Biochemist: The target is a DprA winged helix domain-containing protein from an Acidobacteriota bacterium, possibly just one domain of it: MPPEADVMRRPQANFDALLQRIRTDYVETPGLRLTLAQAQRLWDLDRNACLVVLAALVDDHFLRREPDGRYVRAESSAASGSVA

The starting binder is an antibody Fv, numbered sequentially along each chain: VH: QVQLLESGGKLVKPGGSLRLSCAASGFTFSSSSMIWIRQAPGKGLEWISYISSMANIKIYADSLMGRFTISRDNAKNSLYLQMNSLRTEDTAVYYCARKQYGFDDNGLTLPSFLHWGQGTLVTVSS VL: DIVMTQSPLSLPVTPGEPASISCRSSQSLLFVDDLTKYEWYLQKPGQSPQLLIYLASNRESGVPDRFSGSGSGTDFTLKISRVEAEDAGVYYCMQHKQTPYTFGGGTKVEIK

Structure prediction before any mutation:
Amino acid sequence: MPPEADVMRRPQANFDALLQRIRTDYVETPGLRLTLAQAQRLWDLDRNACLVVLAALVDDHFLRREPDGRYVRAESSAASGSVA
Amino acid sequence: QVQLLESGGKLVKPGGSLRLSCAASGFTFSSSSMIWIRQAPGKGLEWISYISSMANIKIYADSLMGRFTISRDNAKNSLYLQMNSLRTEDTAVYYCARKQYGFDDNGLTLPSFLHWGQGTLVTVSS
Amino acid sequence: DIVMTQSPLSLPVTPGEPASISCRSSQSLLFVDDLTKYEWYLQKPGQSPQLLIYLASNRESGVPDRFSGSGSGTDFTLKISRVEAEDAGVYYCMQHKQTPYTFGGGTKVEIK
Repeated sequence: MPPEADVMRRPQANFDALLQRIRTDYVETPGLRLTLAQAQRLWDLDRNACLVVLAALVDDHFLRREPDGRYVRAESSAASGSVA
Repeated sequence: QVQLLESGGKLVKPGGSLRLSCAASGFTFSSSSMIWIRQAPGKGLEWISYISSMANIKIYADSLMGRFTISRDNAKNSLYLQMNSLRTEDTAVYYCARKQYGFDDNGLTLPSFLHWGQGTLVTVSS
Repeated sequence: DIVMTQSPLSLPVTPGEPASISCRSSQSLLFVDDLTKYEWYLQKPGQSPQLLIYLASNRESGVPDRFSGSGSGTDFTLKISRVEAEDAGVYYCMQHKQTPYTFGGGTKVEIK
């Protein structure tokens, strides 16, 4: 990759920056609802990188994955651990 | 190099209170969710609490019965566990752990609890 | 809650011989296509747990290649091709697909 474009695709050096960019995109576009393939295109990520980023945001309760596979902003998601 | 160091464990009488700390370094603490896990002497591992990176989501194991509070101070790279109304069954080594995400050299994903502290012993006994 | 059932509870092994540890979950641990929120840990005496395998089959950096993980969905196995003395300790499986995060009961590997 060319050095200037490399910053957005440098996984180890820029993971936290990528998370922040994606959080910003969801905050600035209320109702954003992306499949994995759409997320890959929007952020120019390969499949595995995109899955990791989305998994991190779901595990941090910023996103949730709907039954149809779309990723949406988690609003006031409740802690599931208290139900057990 | 990532380091997690728990402190504050000591002997406490039943009904007492104690606050544990976990000092973090070597990673971006404010971007990481954190958990507490405990292990009673001779027993297995039990997850007890979770806190999201911005502390807006806190989740507790039902076994705690509302007696513990997880918190964090991102400016001080510190995680806390406030323990109240302690019981003898709370006797355990308490670990903090970090959920790590990132890319490895092969571009593979790493959703794991790679980094654990060394633990701090809480003993609840009369 | 997702229950993790680990077997055997105790596993005495002669050095140089293989070992196999099984773990079953009460629900599928597959999060999306390739992400299985499932890990293996080793806890040596007096130490905190150390990660061996993540995503069911990926070895953590620095873990010897004699360790391998396999399985999918609900049925998982950790294999050690040739056990060494330093492999003694208690092995735990763990799921983190949903809270409460849960561990198997442990398998104590002892070197004879």

Where is the site?

Structural biologist: It is mostly helical, taking in target F15, D16 and much of the stretch from R47 to D60, along with loop residue H61 and strand residues R65 and Y71. All the structures and binding outcomes we discuss are computed, not measured.

Biochemist: Call the best design so far the template. Which way does heavy S33D move binding?

Structural biologist: Sharply downward, in the prediction. Heavy S33, in CDR-H1, only grazes target D60, and the mutant has no reliable pose. Repulsion between neighbouring carboxylates is a plausible cause.

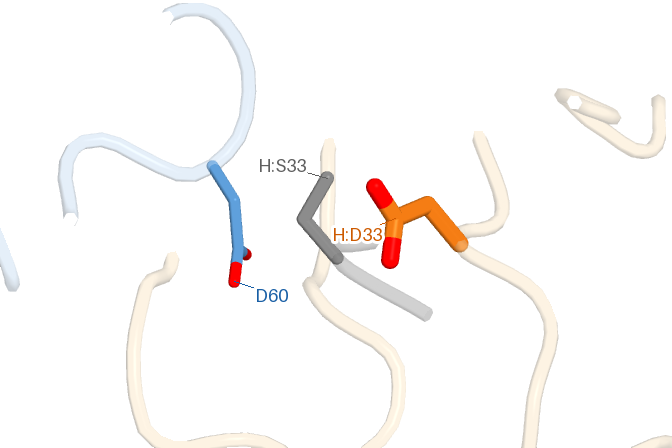
Heavy S33D beside target D60, with the old side chain gray, the new one orange and the target blue. These views use one predicted model apiece and draw its polar contacts as dashes; the text counts only contacts that most of the models share.

Biochemist: How would you characterise heavy F103L?

Structural biologist: Neutral: predicted binding is about the same, so the template stays. This CDR-H3 side chain trades target F15 for A49 and V52. The heavy G107 backbone gains a hydrogen bond to target N48, while heavy Y101 leaves target A55. The changes may cancel out.

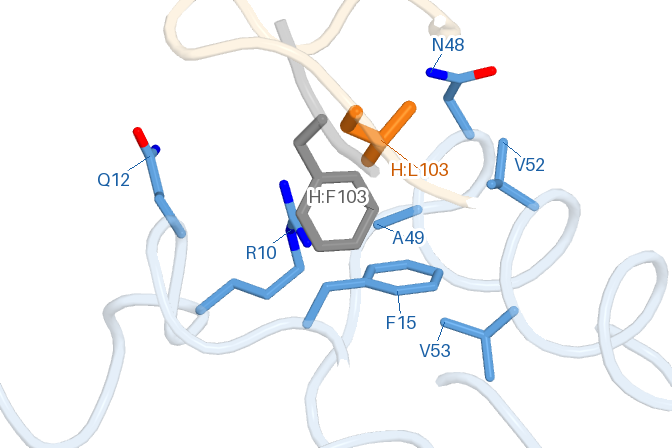
Heavy F103L with target residues including F15, N48, A49 and V52.

Biochemist: Might the heavy Y101Q mutant bind more poorly?

Structural biologist: No, similar binding is expected, and the template is unchanged. This CDR-H3 tyrosine lies against target F15, V52, A55, A56 and D59, hydrogen bonding to D59. Glutamine packs only against F15 and A56, but keeps that bond and adds a backbone bond to target Q12. As the pose shifts, light F31 meets target R65 and light D34 loses its salt bridge to target R47.

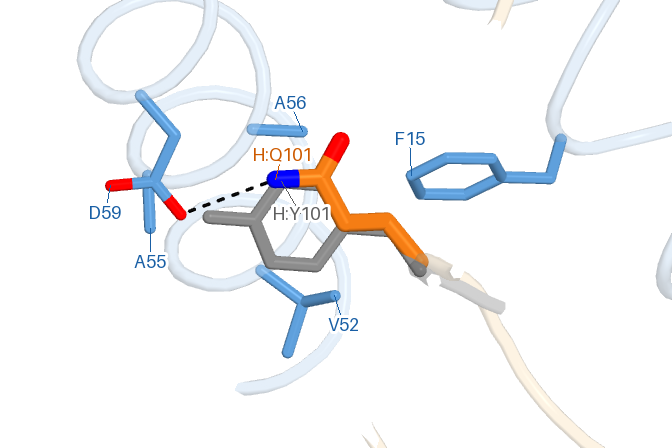
Heavy Y101Q with target F15, V52, A55, A56 and D59.

Biochemist: Should we expect light D34E to improve the binder?

Structural biologist: Yes, improvement is expected, and this mutant becomes the template. Either acid at this CDR-L1 position pairs with target R47, but glutamate also rests against target L51. Its extra methylene probably adds nonpolar contact without sacrificing the salt bridge.

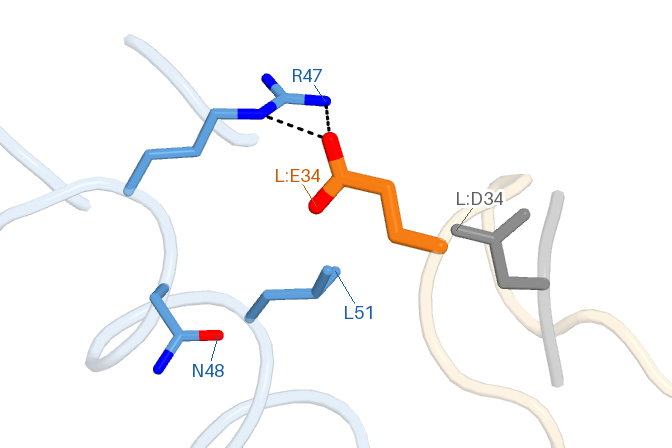
Light D34E with target R47, N48 and L51.

Biochemist: Is heavy G102Y affinity-enhancing, affinity-reducing or neutral?

Structural biologist: It is predicted to be strongly affinity-reducing. This CDR-H3 glycine brushes target Q12, F15 and V52, and with tyrosine the binder cannot be placed with confidence. The ring may not fit, or the loop may need glycine's flexibility.

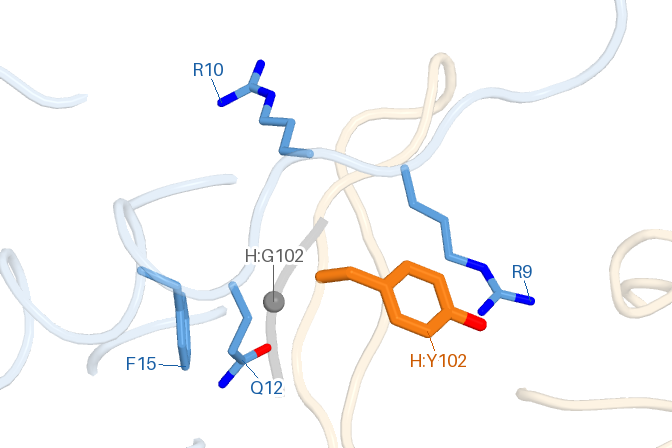
Heavy G102Y with target R9, R10, Q12 and F15.

Biochemist: With heavy I57V, would the complex be more or less stable?

Structural biologist: More stable, as modelled, so valine joins the template. In CDR-H2, isoleucine touches target H61 and S76, whereas valine, one carbon smaller, touches only H61. The contacts do not explain the gain.

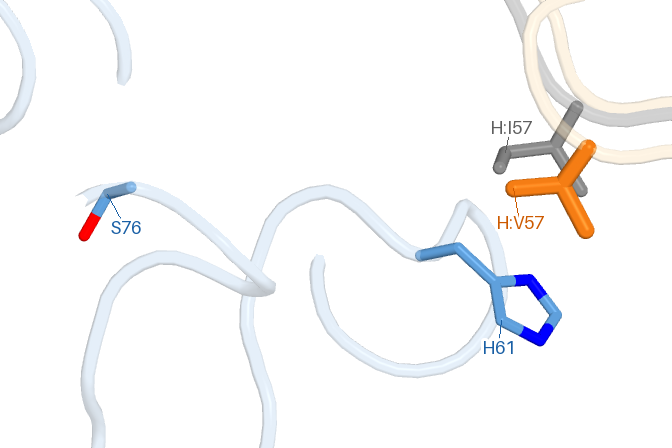
Heavy I57V with target H61 and S76.

Biochemist: In which direction does heavy F103Y take binding?

Structural biologist: Downward: predicted binding deteriorates. In the current template, phenylalanine sits against target M8, F15, A49 and V52, and tyrosine retains only F15. The pose moves, breaking the hydrogen bond from heavy T109 to target N48 and parting light F31 and L35 from target Y71 and V52, respectively. Since leucine is tolerated, this nonpolar patch probably accommodates the hydroxyl badly.

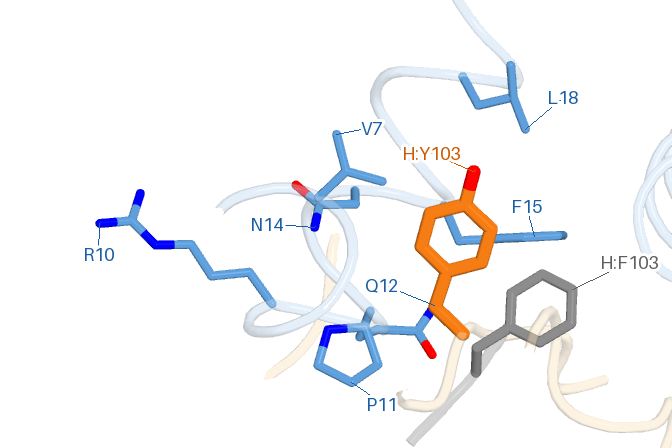
Heavy F103Y with target residues including P11, Q12, F15 and L18.

Biochemist: What is the effect of light E34Y?

Structural biologist: Unfavourable: computed binding suffers. Tyrosine contacts target N48 and L51 but gives up the salt bridge to R47, which light D33 takes up. Heavy Y101, heavy T109 and light L35 lose contact with target V52, N48 and L51, respectively. Light position 34 seems to benefit from charge and packing together.

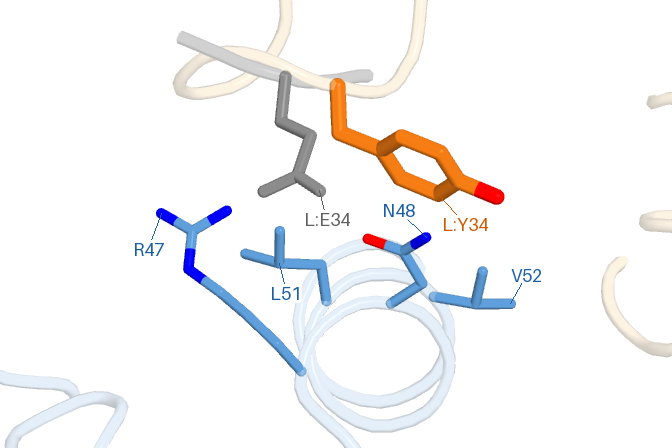
Light E34Y with target R47, N48, L51 and V52.

Biochemist: Might heavy S33K weaken binding?

Structural biologist: Yes, much poorer binding is expected. Where serine hardly reaches target D60, lysine forms a salt bridge with it and leans on D59. However, the binder shifts, heavy Y50 loses its hydrogen bond and packing with target H61, and light F31 leaves target Y71. Making room for lysine apparently costs more than the salt bridge returns.

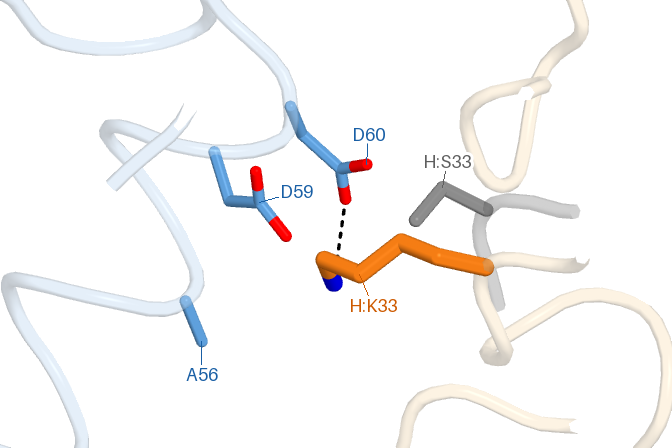
Heavy S33K with target A56, D59 and D60.

Biochemist: If we introduce heavy Y101V, should the binder improve?

Structural biologist: No, expect a large decline. Valine keeps the backbone bond to target Q12 and packing against F15 and A56, but loses V52, A55 and all contact with D59. Heavy S53 gains a hydrogen bond to target R23, and light F31 loses target Y71. Glutamine, tolerated in an earlier template, packs like valine yet still hydrogen bonds to target D59, which suggests that this bond matters more than the ring.

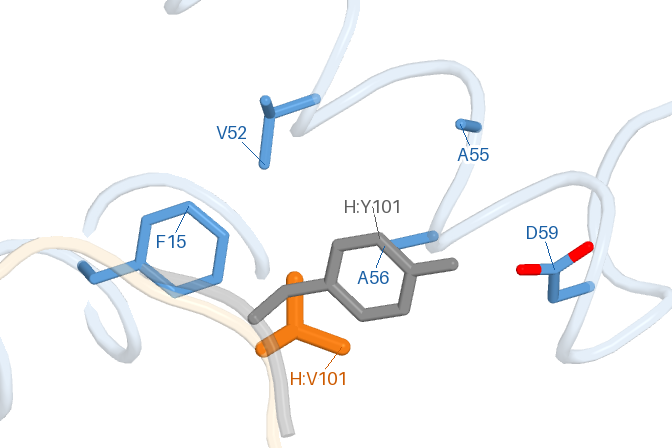
Heavy Y101V with target F15, V52, A55, A56 and D59.

Biochemist: How do you classify light V32Y?

Structural biologist: Affinity-reducing, by prediction. This CDR-L1 valine contacts target L51 and R65. Tyrosine swaps L51 for V58 and adds a hydrogen bond to the R65 backbone. Its bulk may drive the accompanying shift in pose, in which heavy T109, light F31 and light L35 lose target N48, Y71 and L51, respectively.

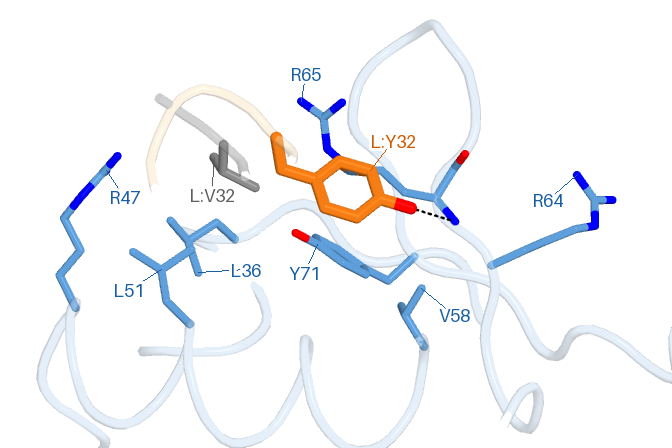
Light V32Y with target residues including L51, V58, R65 and Y71.

Biochemist: Would heavy S53N make the complex more or less stable?

Structural biologist: Less stable, in the model. This CDR-H2 serine hydrogen bonds to target D60 through both backbone and hydroxyl, while asparagine merely skims target R23. Heavy S33 and Y50 pick up bonds to target D60, and heavy S31 meets target D16. That seems insufficient compensation, as heavy Y50 also loses its bond to target H61, and heavy S52 and Y101 come off target D60 and V52, respectively.

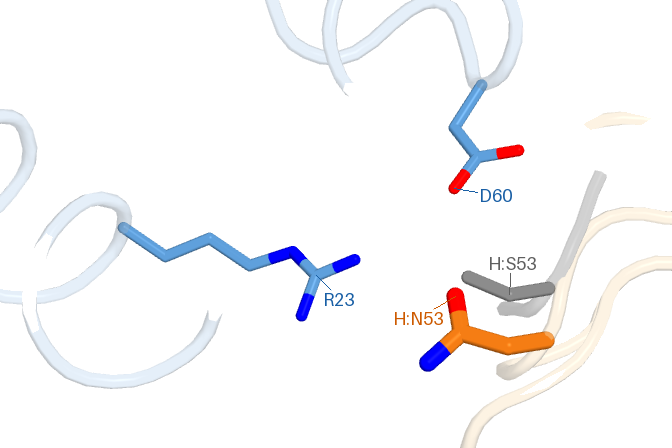
Heavy S53N with target R23 and D60.

Biochemist: Which way does binding go with heavy S52H?

Structural biologist: Steeply downward, the model predicts. Serine here in CDR-H2 nestles against target D60, and histidine yields no trustworthy pose. There is probably too little room for a ring.

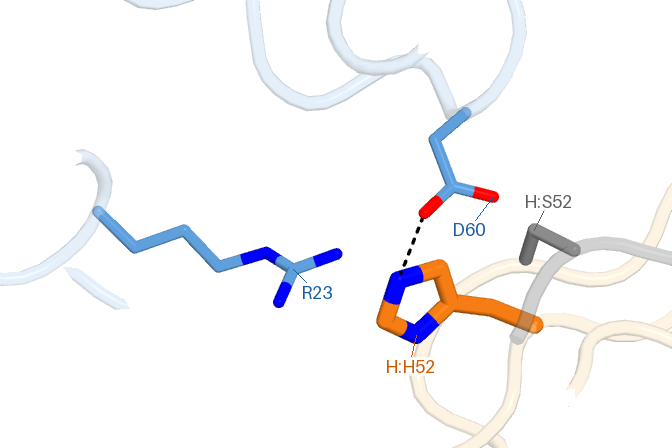
Heavy S52H with target R23 and D60.

Biochemist: How would you describe the effect of heavy Y50R?

Structural biologist: Very unfavourable for predicted binding. Arginine preserves this CDR-H2 tyrosine's hydrogen bonds to target H61 and the D59 backbone, and adds a salt bridge to D59. But packing against H61 disappears, as does that of light F31 against target Y71. Heavy K99 and light K37 already pair with target D59 in the starting design, so more positive charge may be a poor exchange for the ring.

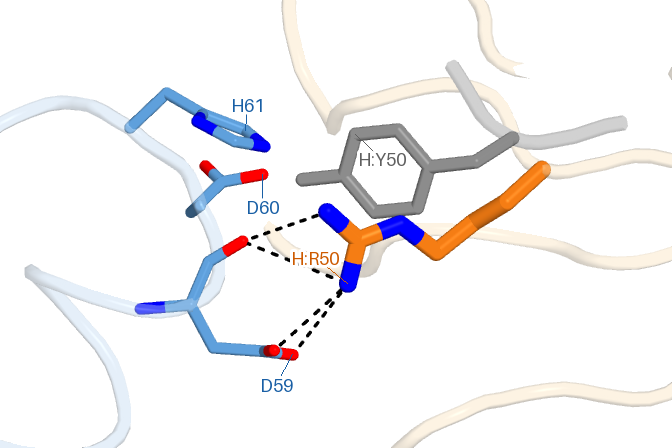
Heavy Y50R with target D59, D60 and H61.

Biochemist: Might the heavy S33I mutant bind more poorly?

Structural biologist: No, it is predicted to bind better, and it becomes the template. Isoleucine replaces serine's glancing contact with packing against target D59 and D60. Light D33 gains a salt bridge to target R47, and heavy Y50 loses its hydrogen bond to target H61 but still rests against it. Given the aspartate and lysine results, this space seems to suit an uncharged side chain that fills it.

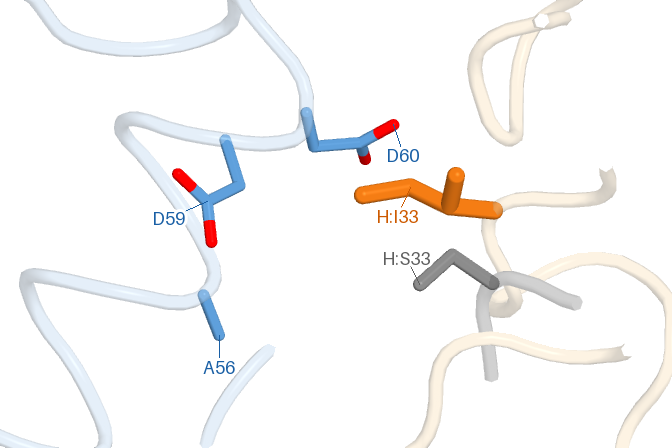
Heavy S33I with target A56, D59 and D60.

Biochemist: Should we expect an improvement from heavy L114K?

Structural biologist: No, expect a decline. Neither side chain at this CDR-H3 position makes lasting contact with the target. Yet the pose changes, heavy F103 leaves target V52, and light D33 loses its salt bridge to target R47. The effect is presumably indirect, perhaps because leucine supports the loop.

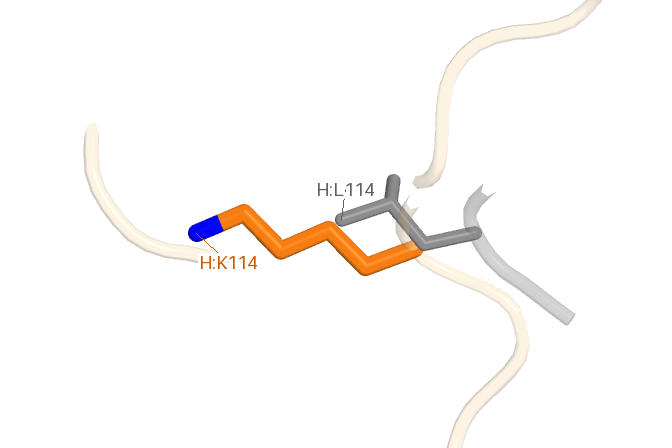
Heavy L114K, with no target residue near enough to draw.

Biochemist: Which design is best overall?

Structural biologist: The one carrying light D34E + heavy I57V + heavy S33I. It is predicted to bind far better than the start, with a confidently modelled interface: VH: QVQLLESGGKLVKPGGSLRLSCAASGFTFSSSIMIWIRQAPGKGLEWISYISSMANVKIYADSLMGRFTISRDNAKNSLYLQMNSLRTEDTAVYYCARKQYGFDDNGLTLPSFLHWGQGTLVTVSS VL: DIVMTQSPLSLPVTPGEPASISCRSSQSLLFVDELTKYEWYLQKPGQSPQLLIYLASNRESGVPDRFSGSGSGTDFTLKISRVEAEDAGVYYCMQHKQTPYTFGGGTKVEIK

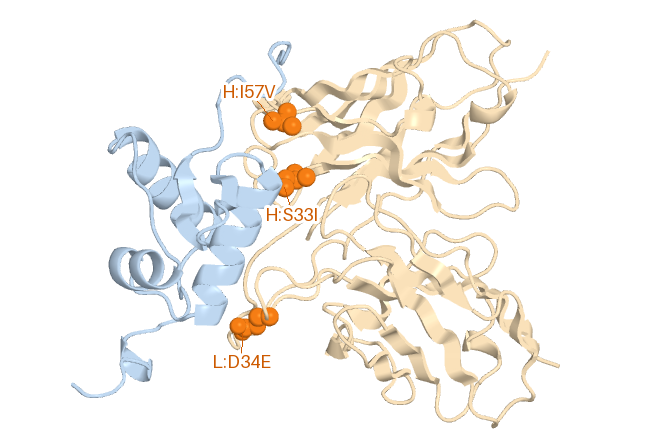
The whole final complex, with the target pale blue, the binder pale orange and the substituted side chains as orange spheres.

Biochemist: So what does this target want from a binder?

Structural biologist: Around target D59 and D60, the predictions favor a close fit with hydrogen bonds. That means lysines at heavy 99 and light 37, a hydrogen bond donor such as tyrosine or glutamine at heavy 101, isoleucine at heavy 33, and small serines at heavy 52 and 53. Against target H61, they favor the ring of heavy Y50 and the compact heavy V57.

For target F15, A49 and V52, they favor a nonpolar side chain at heavy 103, with glycine beside it at heavy 102. Light F31, V32 and L35 cover target L51, while light E34 both touches it and joins light D33 in pairing with target R47.

They disfavor either charge at heavy 33, positive charge at heavy 50 or 114, a hydroxyl on the heavy 103 ring, and extra bulk at heavy 52, 53 and 102 or light 32. They also penalize removing the donor at heavy 101 or the acid at light 34. A substitution that adds a salt bridge or hydrogen bond can still lower predicted binding when existing packing is lost with it.